Client: How does a binder grip a helical surface where greasy side chains lie among glutamates, which are costly to bury without polar partners? My target comes from a Halomonas multi-sensor hybrid histidine kinase.

Target sequence: MTLLLESLQEFDIDTGLMYADGDQELYLEVLAMFHEQLVTEFANLPQQLSAPITDETARQVHTLKGSASSVGAKQIEAAANTIDQRIKEEASAIDATLLEKLNSAIIAAVQALNRAL

Starting nanobody: QVQLQESGGGLVQPGGSLRLSCAASGFTLSNNNMYWVRQAPEKGLEWVSTIYIRIGRAYYKDSVKGRFTVSRDNAKNTLYLQMNSLKPEDAAQYYCAKTQIDINENGFLYVSIEYRGQGTQVTVSS

This is the structural model for those sequences.
């Protein structure tokens, strides 16, 4: 169990376990739920962000930021946080470099979870 | 060469049980995360459960949690879905599936079904 978690270099495991009160089985359940969210709900989010930002897209970014924070997905959290701030500042567009960072972080996290889970 | 063959479906009354089987050939089940999906008439494919190989655990759609259990027999290269307390809304064609992660032409992630069988019909009626 612990050895499988150590293979998740894309994740801050200590942070994720802290949110799960040190319960490794709960953390694995939350990671599996996060994996399903990434491949369904959030897979298309970087593409949606290249168009005008709707209220739903803004809510999705905020949700992704929180979910990523709670599991320790540090690269996703960082990109989502920056995008969330840009949306709150009413930016007219999210720059392509930031969207690519988010997309790449999602792909890396999914690949890591596919290997570990 | 790769084949998945589902079996074990049938007609049951509400509250009944069925055990579905998914026999795999051409690849080893114990090396792959596997999915159970279902399709009711005129509806899209619905995710039912995933078994994660590395952690040895299965996860379920909320509506079936506590009623359905995934298991496998590595010696027979066969995946199982035990379905208890069946409801009319569980009636569907059931498939086991091996999925893959793909990147579309625009560089975005999506999950596709690499293989699935022909399915097995589950009918729930009084």

Consultant: It has to cover the nonpolar patches while satisfying the charges. The structures here are computer models, and the binding effects are predicted from them, not measured. Numbering is sequential along each chain, with no antibody scheme. Every replacement is made in the working design, the best nanobody so far.

Client: Is complex formation favoured or disfavoured by Thr50→Lys/Tyr52→Ile/Arg57→Trp?

Consultant: Strongly disfavoured, by prediction. In the binder's CDR2 loop, Tyr52 hydrogen-bonds to target His35 and Glu36, Arg57 pairs with target Glu25, and Thr50 grazes Glu36. The variant has no reliable pose, but losing those polar partners plausibly hurts.

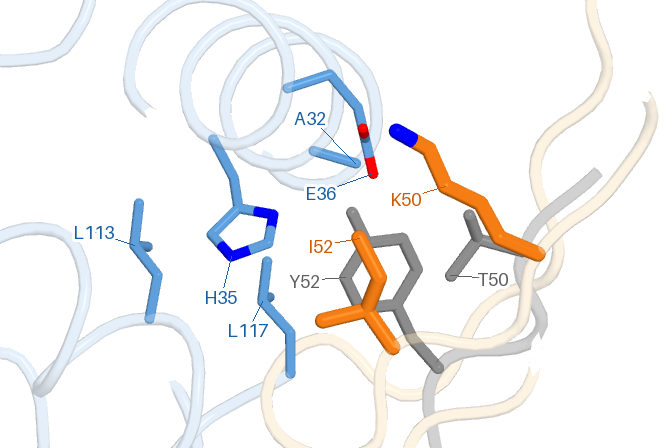
Tyr52→Ile/Thr50→Lys on the earlier pose near target His35 and Glu36, with old side chains gray, new ones orange and target residues blue. These views use one predicted model apiece and draw its polar contacts as dashes; only those that persist from model to model count as bonds in the text.

Client: Is binding better after Tyr52→Ile/Arg54→Tyr/Phe108→Tyr, or not?

Consultant: No, it's predicted to be worse. Besides Tyr52, this alters binder Arg54, which lies against target Leu4 and Arg115 through Leu117, and binder Phe108, against target Pro46 and Asn103. The new contacts are uncertain.

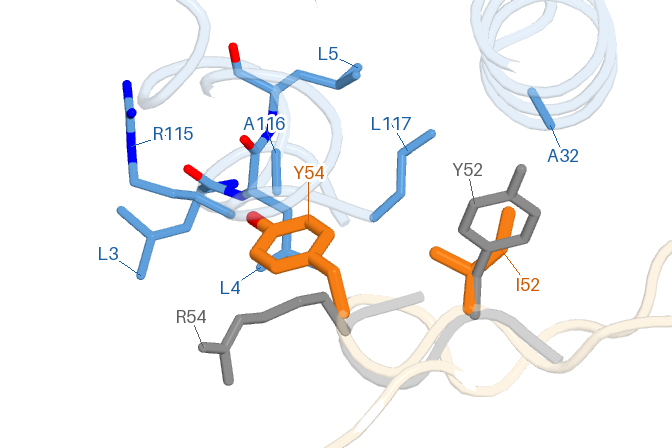
Arg54→Tyr/Tyr52→Ile on the earlier pose, near target Leu4, Ala32 and Leu117.

Client: True or false: Thr50→Ile/Tyr52→Asn/Arg57→Phe/Leu109→Ile would favour binding.

Consultant: False; computed binding is far weaker, with no dependable placement. Phenylalanine cannot replace the salt bridge to target Glu25, and asparagine lacks tyrosine's reach. Reshaping binder Leu109 beside target Ile107 may also contribute.

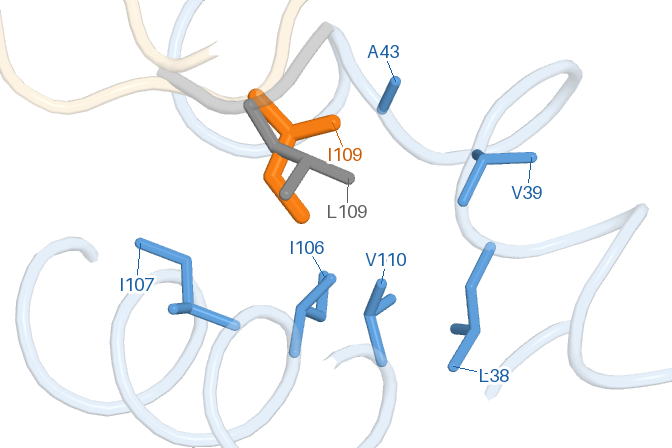
Leu109→Ile near target Val39, Ile107 and Val110.

Client: Does the Ile55→Trp/Arg57→Ser/Phe108→Asn variant hold on more tightly?

Consultant: Seemingly not; its modelled grip loosens greatly, and its position is unclear. Binder Ile55 nestles against target Leu28 and Leu117, where tryptophan may be too bulky. The other replacements remove a charge and an aromatic contact.

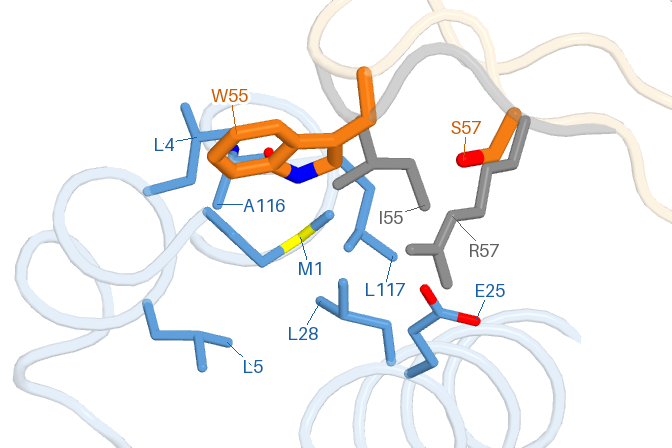
Ile55→Trp/Arg57→Ser on the earlier pose, near target Glu25, Leu28 and Leu117.

Client: Is complex formation favoured by Tyr52→Val alone?

Consultant: Disfavoured, the prediction says. Tyrosine rests against target Ala32, His35 and Leu117 while hydrogen-bonding to His35 and Glu36. No convincing pose emerges with valine, which is short and nonpolar and probably cannot do both jobs.

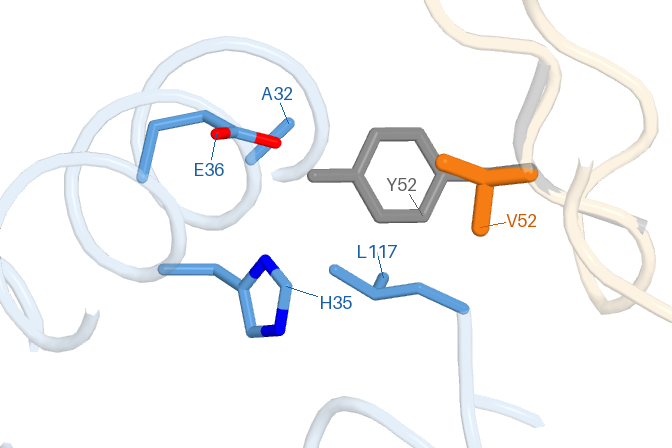
Tyr52→Val on the earlier pose, near target Ala32, His35, Glu36 and Leu117.

Client: Is binding better after Thr99→Val?

Consultant: Better, yes, as predicted, and this becomes the working design. Neither residue at this CDR3 position touches the target steadily. Elsewhere, binder Tyr35 gains a hydrogen bond to target Glu36, binder Lys65 a salt bridge to target Glu29, and binder Ile101 contact with target Val39. Exchanging a hydroxyl for a methyl may help indirectly, by settling the loop.

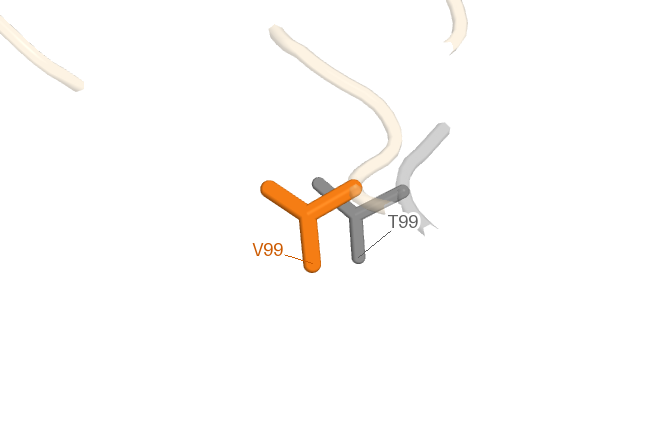
Thr99→Val, with no target residue close enough to draw.

Client: True or false: Tyr35→Asn/Ile53→Val/Tyr110→His would favour binding.

Consultant: True in the model, so all three are kept. The contacts don't explain it. Binder position 35 loses its hydrogen bond to target Glu36, position 53 loses a faint touch on target Leu117, and position 110 has no steady contact either way.

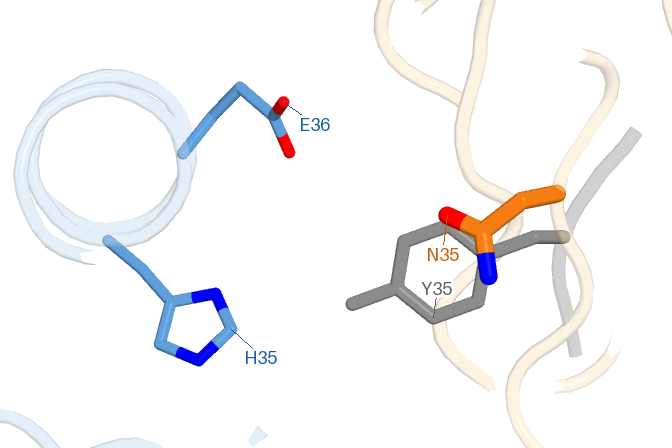
Tyr35→Asn near target His35 and Glu36.

Client: Does the Thr28→Ser/Asp102→Tyr/Leu109→Tyr variant hold on more tightly?

Consultant: Seemingly not; its predicted grip loosens. Binder Leu109 sits against target Val39, Ala43 and Val110. Tyrosine trades Val39 for target Ile106 and Ile107 and adds hydrogen bonds, but the pose shifts: binder Ile101 leaves target Val39, and binder Phe108 leaves target Asn103. Those losses may outweigh the gains. The other two replaced positions make no lasting contact.

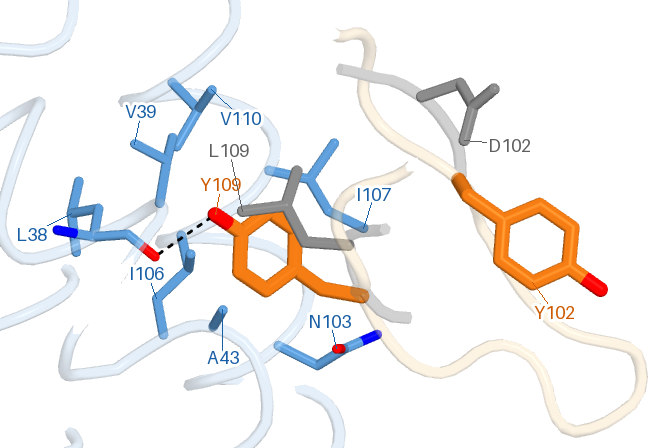
Leu109→Tyr/Asp102→Tyr with target Val39, Ala43, Ile107 and Val110.

Client: Is association favoured or disfavoured by Asn33→Ser/Gln100→Glu/Ile103→Val/Leu109→Tyr?

Consultant: Heavily disfavoured, as computed, with no trustworthy pose. Shortening binder Ile103 beside target Ile107 while enlarging binder Leu109 might spoil the nonpolar fit, and extra negative charge may suit this acidic target poorly.

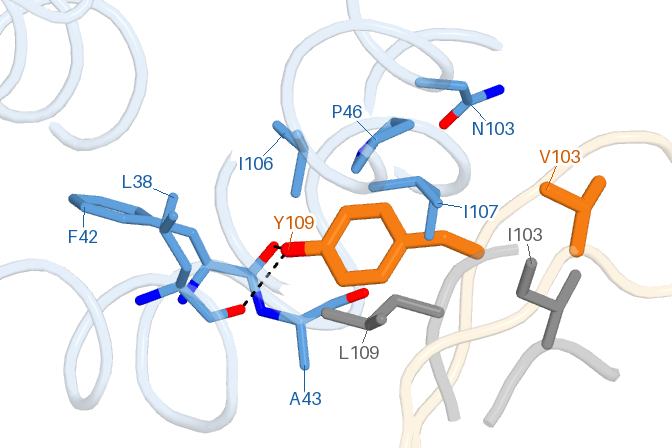
Leu109→Tyr/Ile103→Val near target Ala43, Ile106 and Ile107.

Client: Is binding better after Asn33→Leu/Arg54→Trp/Val111→Phe, or not?

Consultant: No, it's expected to be much worse. Binder Arg54 hydrogen-bonds to the backbone of target Arg115, binder Val111 meets target Val39, and binder Asn33 brushes target Leu117. Larger groups could crowd these spots, though the new arrangement is unresolved.

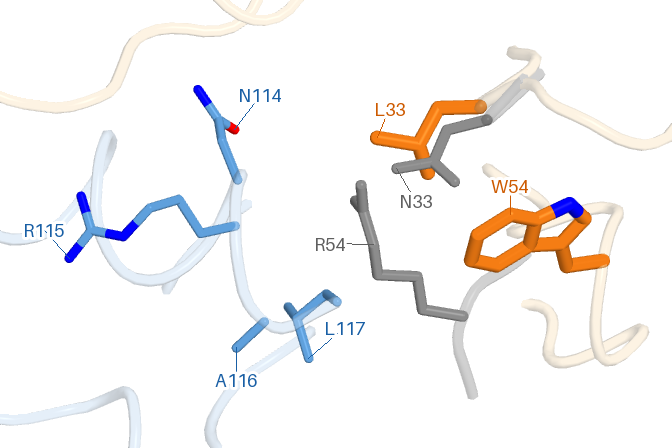
Arg54→Trp/Asn33→Leu on the earlier pose, near target Asn114 through Leu117.

Client: True or false: Arg54→Ser/Arg57→Ile/Gly107→His/Leu109→Ile would favour binding.

Consultant: False; predicted binding falls sharply. Binder Ser54 loses arginine's hold on the end of the target chain, and Ile57 exchanges the salt bridge to target Glu25 for simple contact with Glu29. Binder Ile109 retains only target Val110, while binder His107 preserves a backbone hydrogen bond to target Asn103. New hydrogen bonds elsewhere apparently don't compensate.

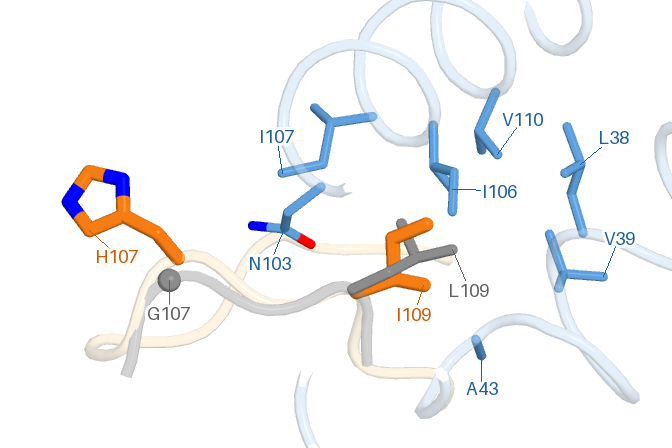
Leu109→Ile/Gly107→His near target Val39, Asn103 and Val110.

Client: Does Tyr52→Val/Ile55→Leu/Tyr59→His/Phe108→Gln give a tighter hold?

Consultant: Seemingly not; the computed grip is far looser and the placement doubtful. Three aromatic contacts change together, including binder Tyr59 against target Glu29 and Ala32. Tyr52→Val, already unfavourable alone, probably contributes.

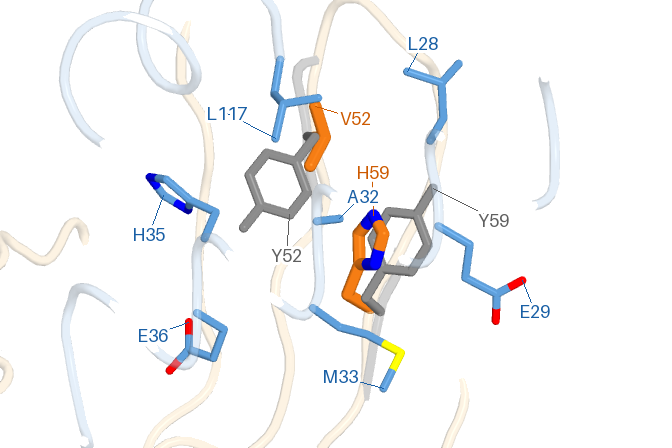
Tyr52→Val/Tyr59→His on the earlier pose, near target Glu29, Ala32 and His35.

Client: Is complex formation favoured by Tyr52→Ile/Ile103→Asn/Val111→Tyr?

Consultant: Greatly disfavoured in the prediction, which offers no clear pose. Binder position 52 gives up the side chain that hydrogen-bonds to target His35, position 103 turns polar beside target Ile107, and position 111 grows beside target Val39. Any could be responsible.

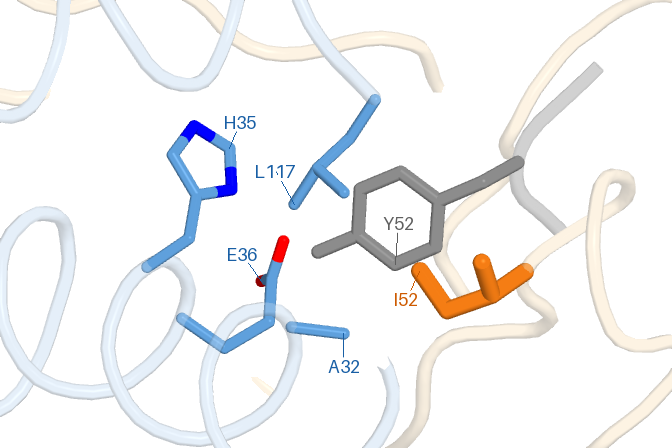
Tyr52→Ile near target Ala32, His35, Glu36 and Leu117.

Client: Is binding better after Asn31→Thr/Tyr59→Gly/Leu109→Tyr/Ile113→Leu?

Consultant: Better, yes, by prediction, and all four enter the working design. The pose shifts. Binder Gly59 gives up tyrosine's contacts with target Glu29 and Ala32, and binder Tyr109 swaps leucine's packing for a backbone hydrogen bond to target Asn103. Binder Leu113 skims target Val39 and Thr40, while binder Thr31 has no steady partner.

Binder Trp47 now reaches target Thr40, and binder Tyr52 adds contact with target Glu36 and a hydrogen bond to the backbone of Ala32. Binder Lys65, Ile101 and Ile103 each lose a contact. Removing the ring at position 59 may let CDR2 reseat, but no single replacement can be credited.

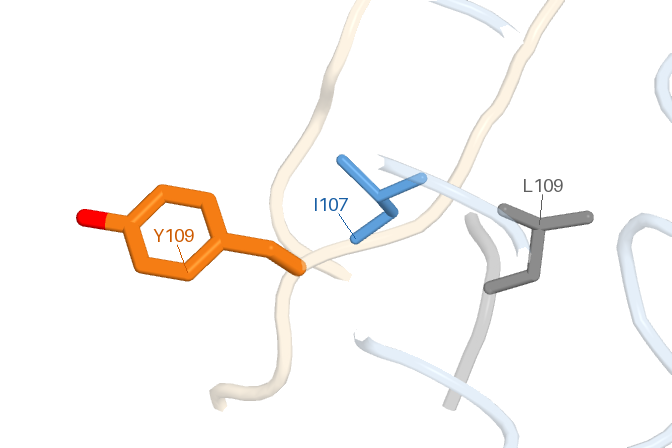
Leu109→Tyr near target Ile107, with the old binder laid onto the new pose.

Client: True or false: Tyr52→Leu/Arg54→Trp/Val99→Trp/Asn106→Ser would favour binding.

Consultant: False; modelled binding is much poorer, with uncertain geometry. Leucine cannot supply tyrosine's hydrogen bonds. Binder Val99 now touches target Val39, and binder Arg54 lies against target Leu4, Ala116 and Leu117, so tryptophan may overfill either place.

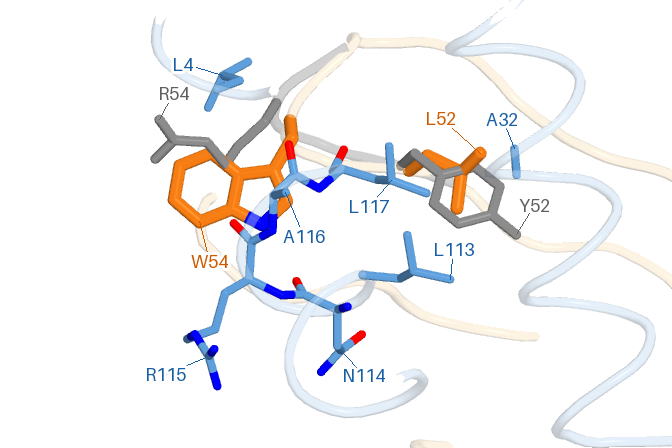
Tyr52→Leu/Arg54→Trp on the earlier pose, near target Leu4, Ala32 and Leu117.

Client: Does the Thr50→Val/Tyr52→Trp/Ile55→Leu/Gly59→Pro variant hold on more tightly?

Consultant: Seemingly not; its predicted grip weakens greatly, and no pose is credible. Tryptophan is aromatic but lacks tyrosine's hydroxyl. Leucine reshapes the side chain facing target Leu28 and Leu117, and proline could strain the binder's backbone.

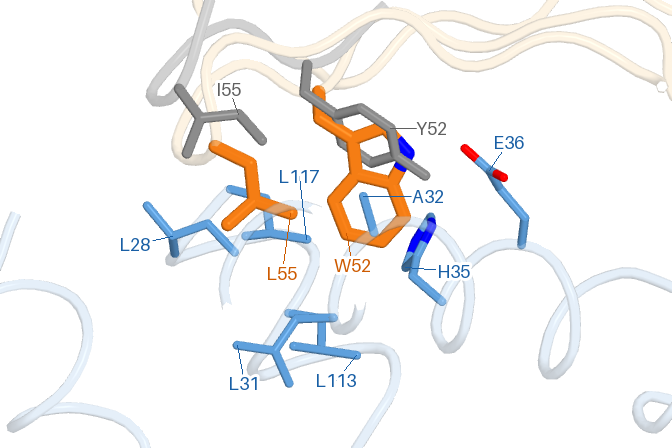
Tyr52→Trp/Ile55→Leu on the earlier pose, near target Leu28, His35 and Leu117.

Client: Which design comes out best overall?

Consultant: The one carrying Asn31→Thr/Tyr35→Asn/Ile53→Val/Tyr59→Gly/Thr99→Val/Leu109→Tyr/Tyr110→His/Ile113→Leu. Its predicted binding is far better than the starting nanobody's, with moderate confidence in the interface.

Its sequence: QVQLQESGGGLVQPGGSLRLSCAASGFTLSTNNMNWVRQAPEKGLEWVSTIYVRIGRAGYKDSVKGRFTVSRDNAKNTLYLQMNSLKPEDAAQYYCAKVQIDINENGFYHVSLEYRGQGTQVTVSS

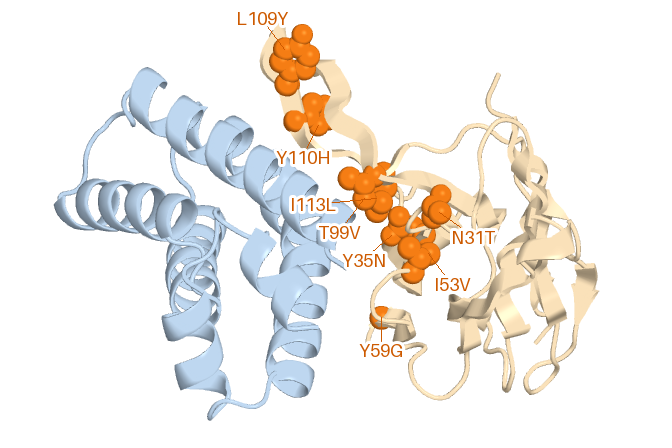
The final complex, with the target pale blue, the binder pale orange and side chains that differ from the start as orange spheres.

Client: So what does this target want from a binder?

Consultant: The predictions favour tyrosine at binder position 52, offering both a ring and hydrogen bonds to target His35 and Glu36. Every variant replacing it fares worse, though only valine is tested alone. Nearby they favour binder Arg57 opposite target Glu25, and binder Arg54 and Ile55 around target Leu117, with backbone hydrogen bonds to it. That evidence comes from combined replacements.

In CDR3 they favour modest aliphatic side chains: binder Val99, Ile101 and Val111 over target Val39, Ile107 and Val110. Binder Trp47 adds packing, while binder Asn33 and Asn104 hydrogen-bond to target Asn114 and Gln47, respectively. Tyrosine at binder position 109 appears in both better and worse variants, so its own value is unsettled.

The predictions argue against stripping CDR2 of Tyr52 or its arginines and, more tentatively, against forcing large rings into binder positions 54, 55, 99 or 111.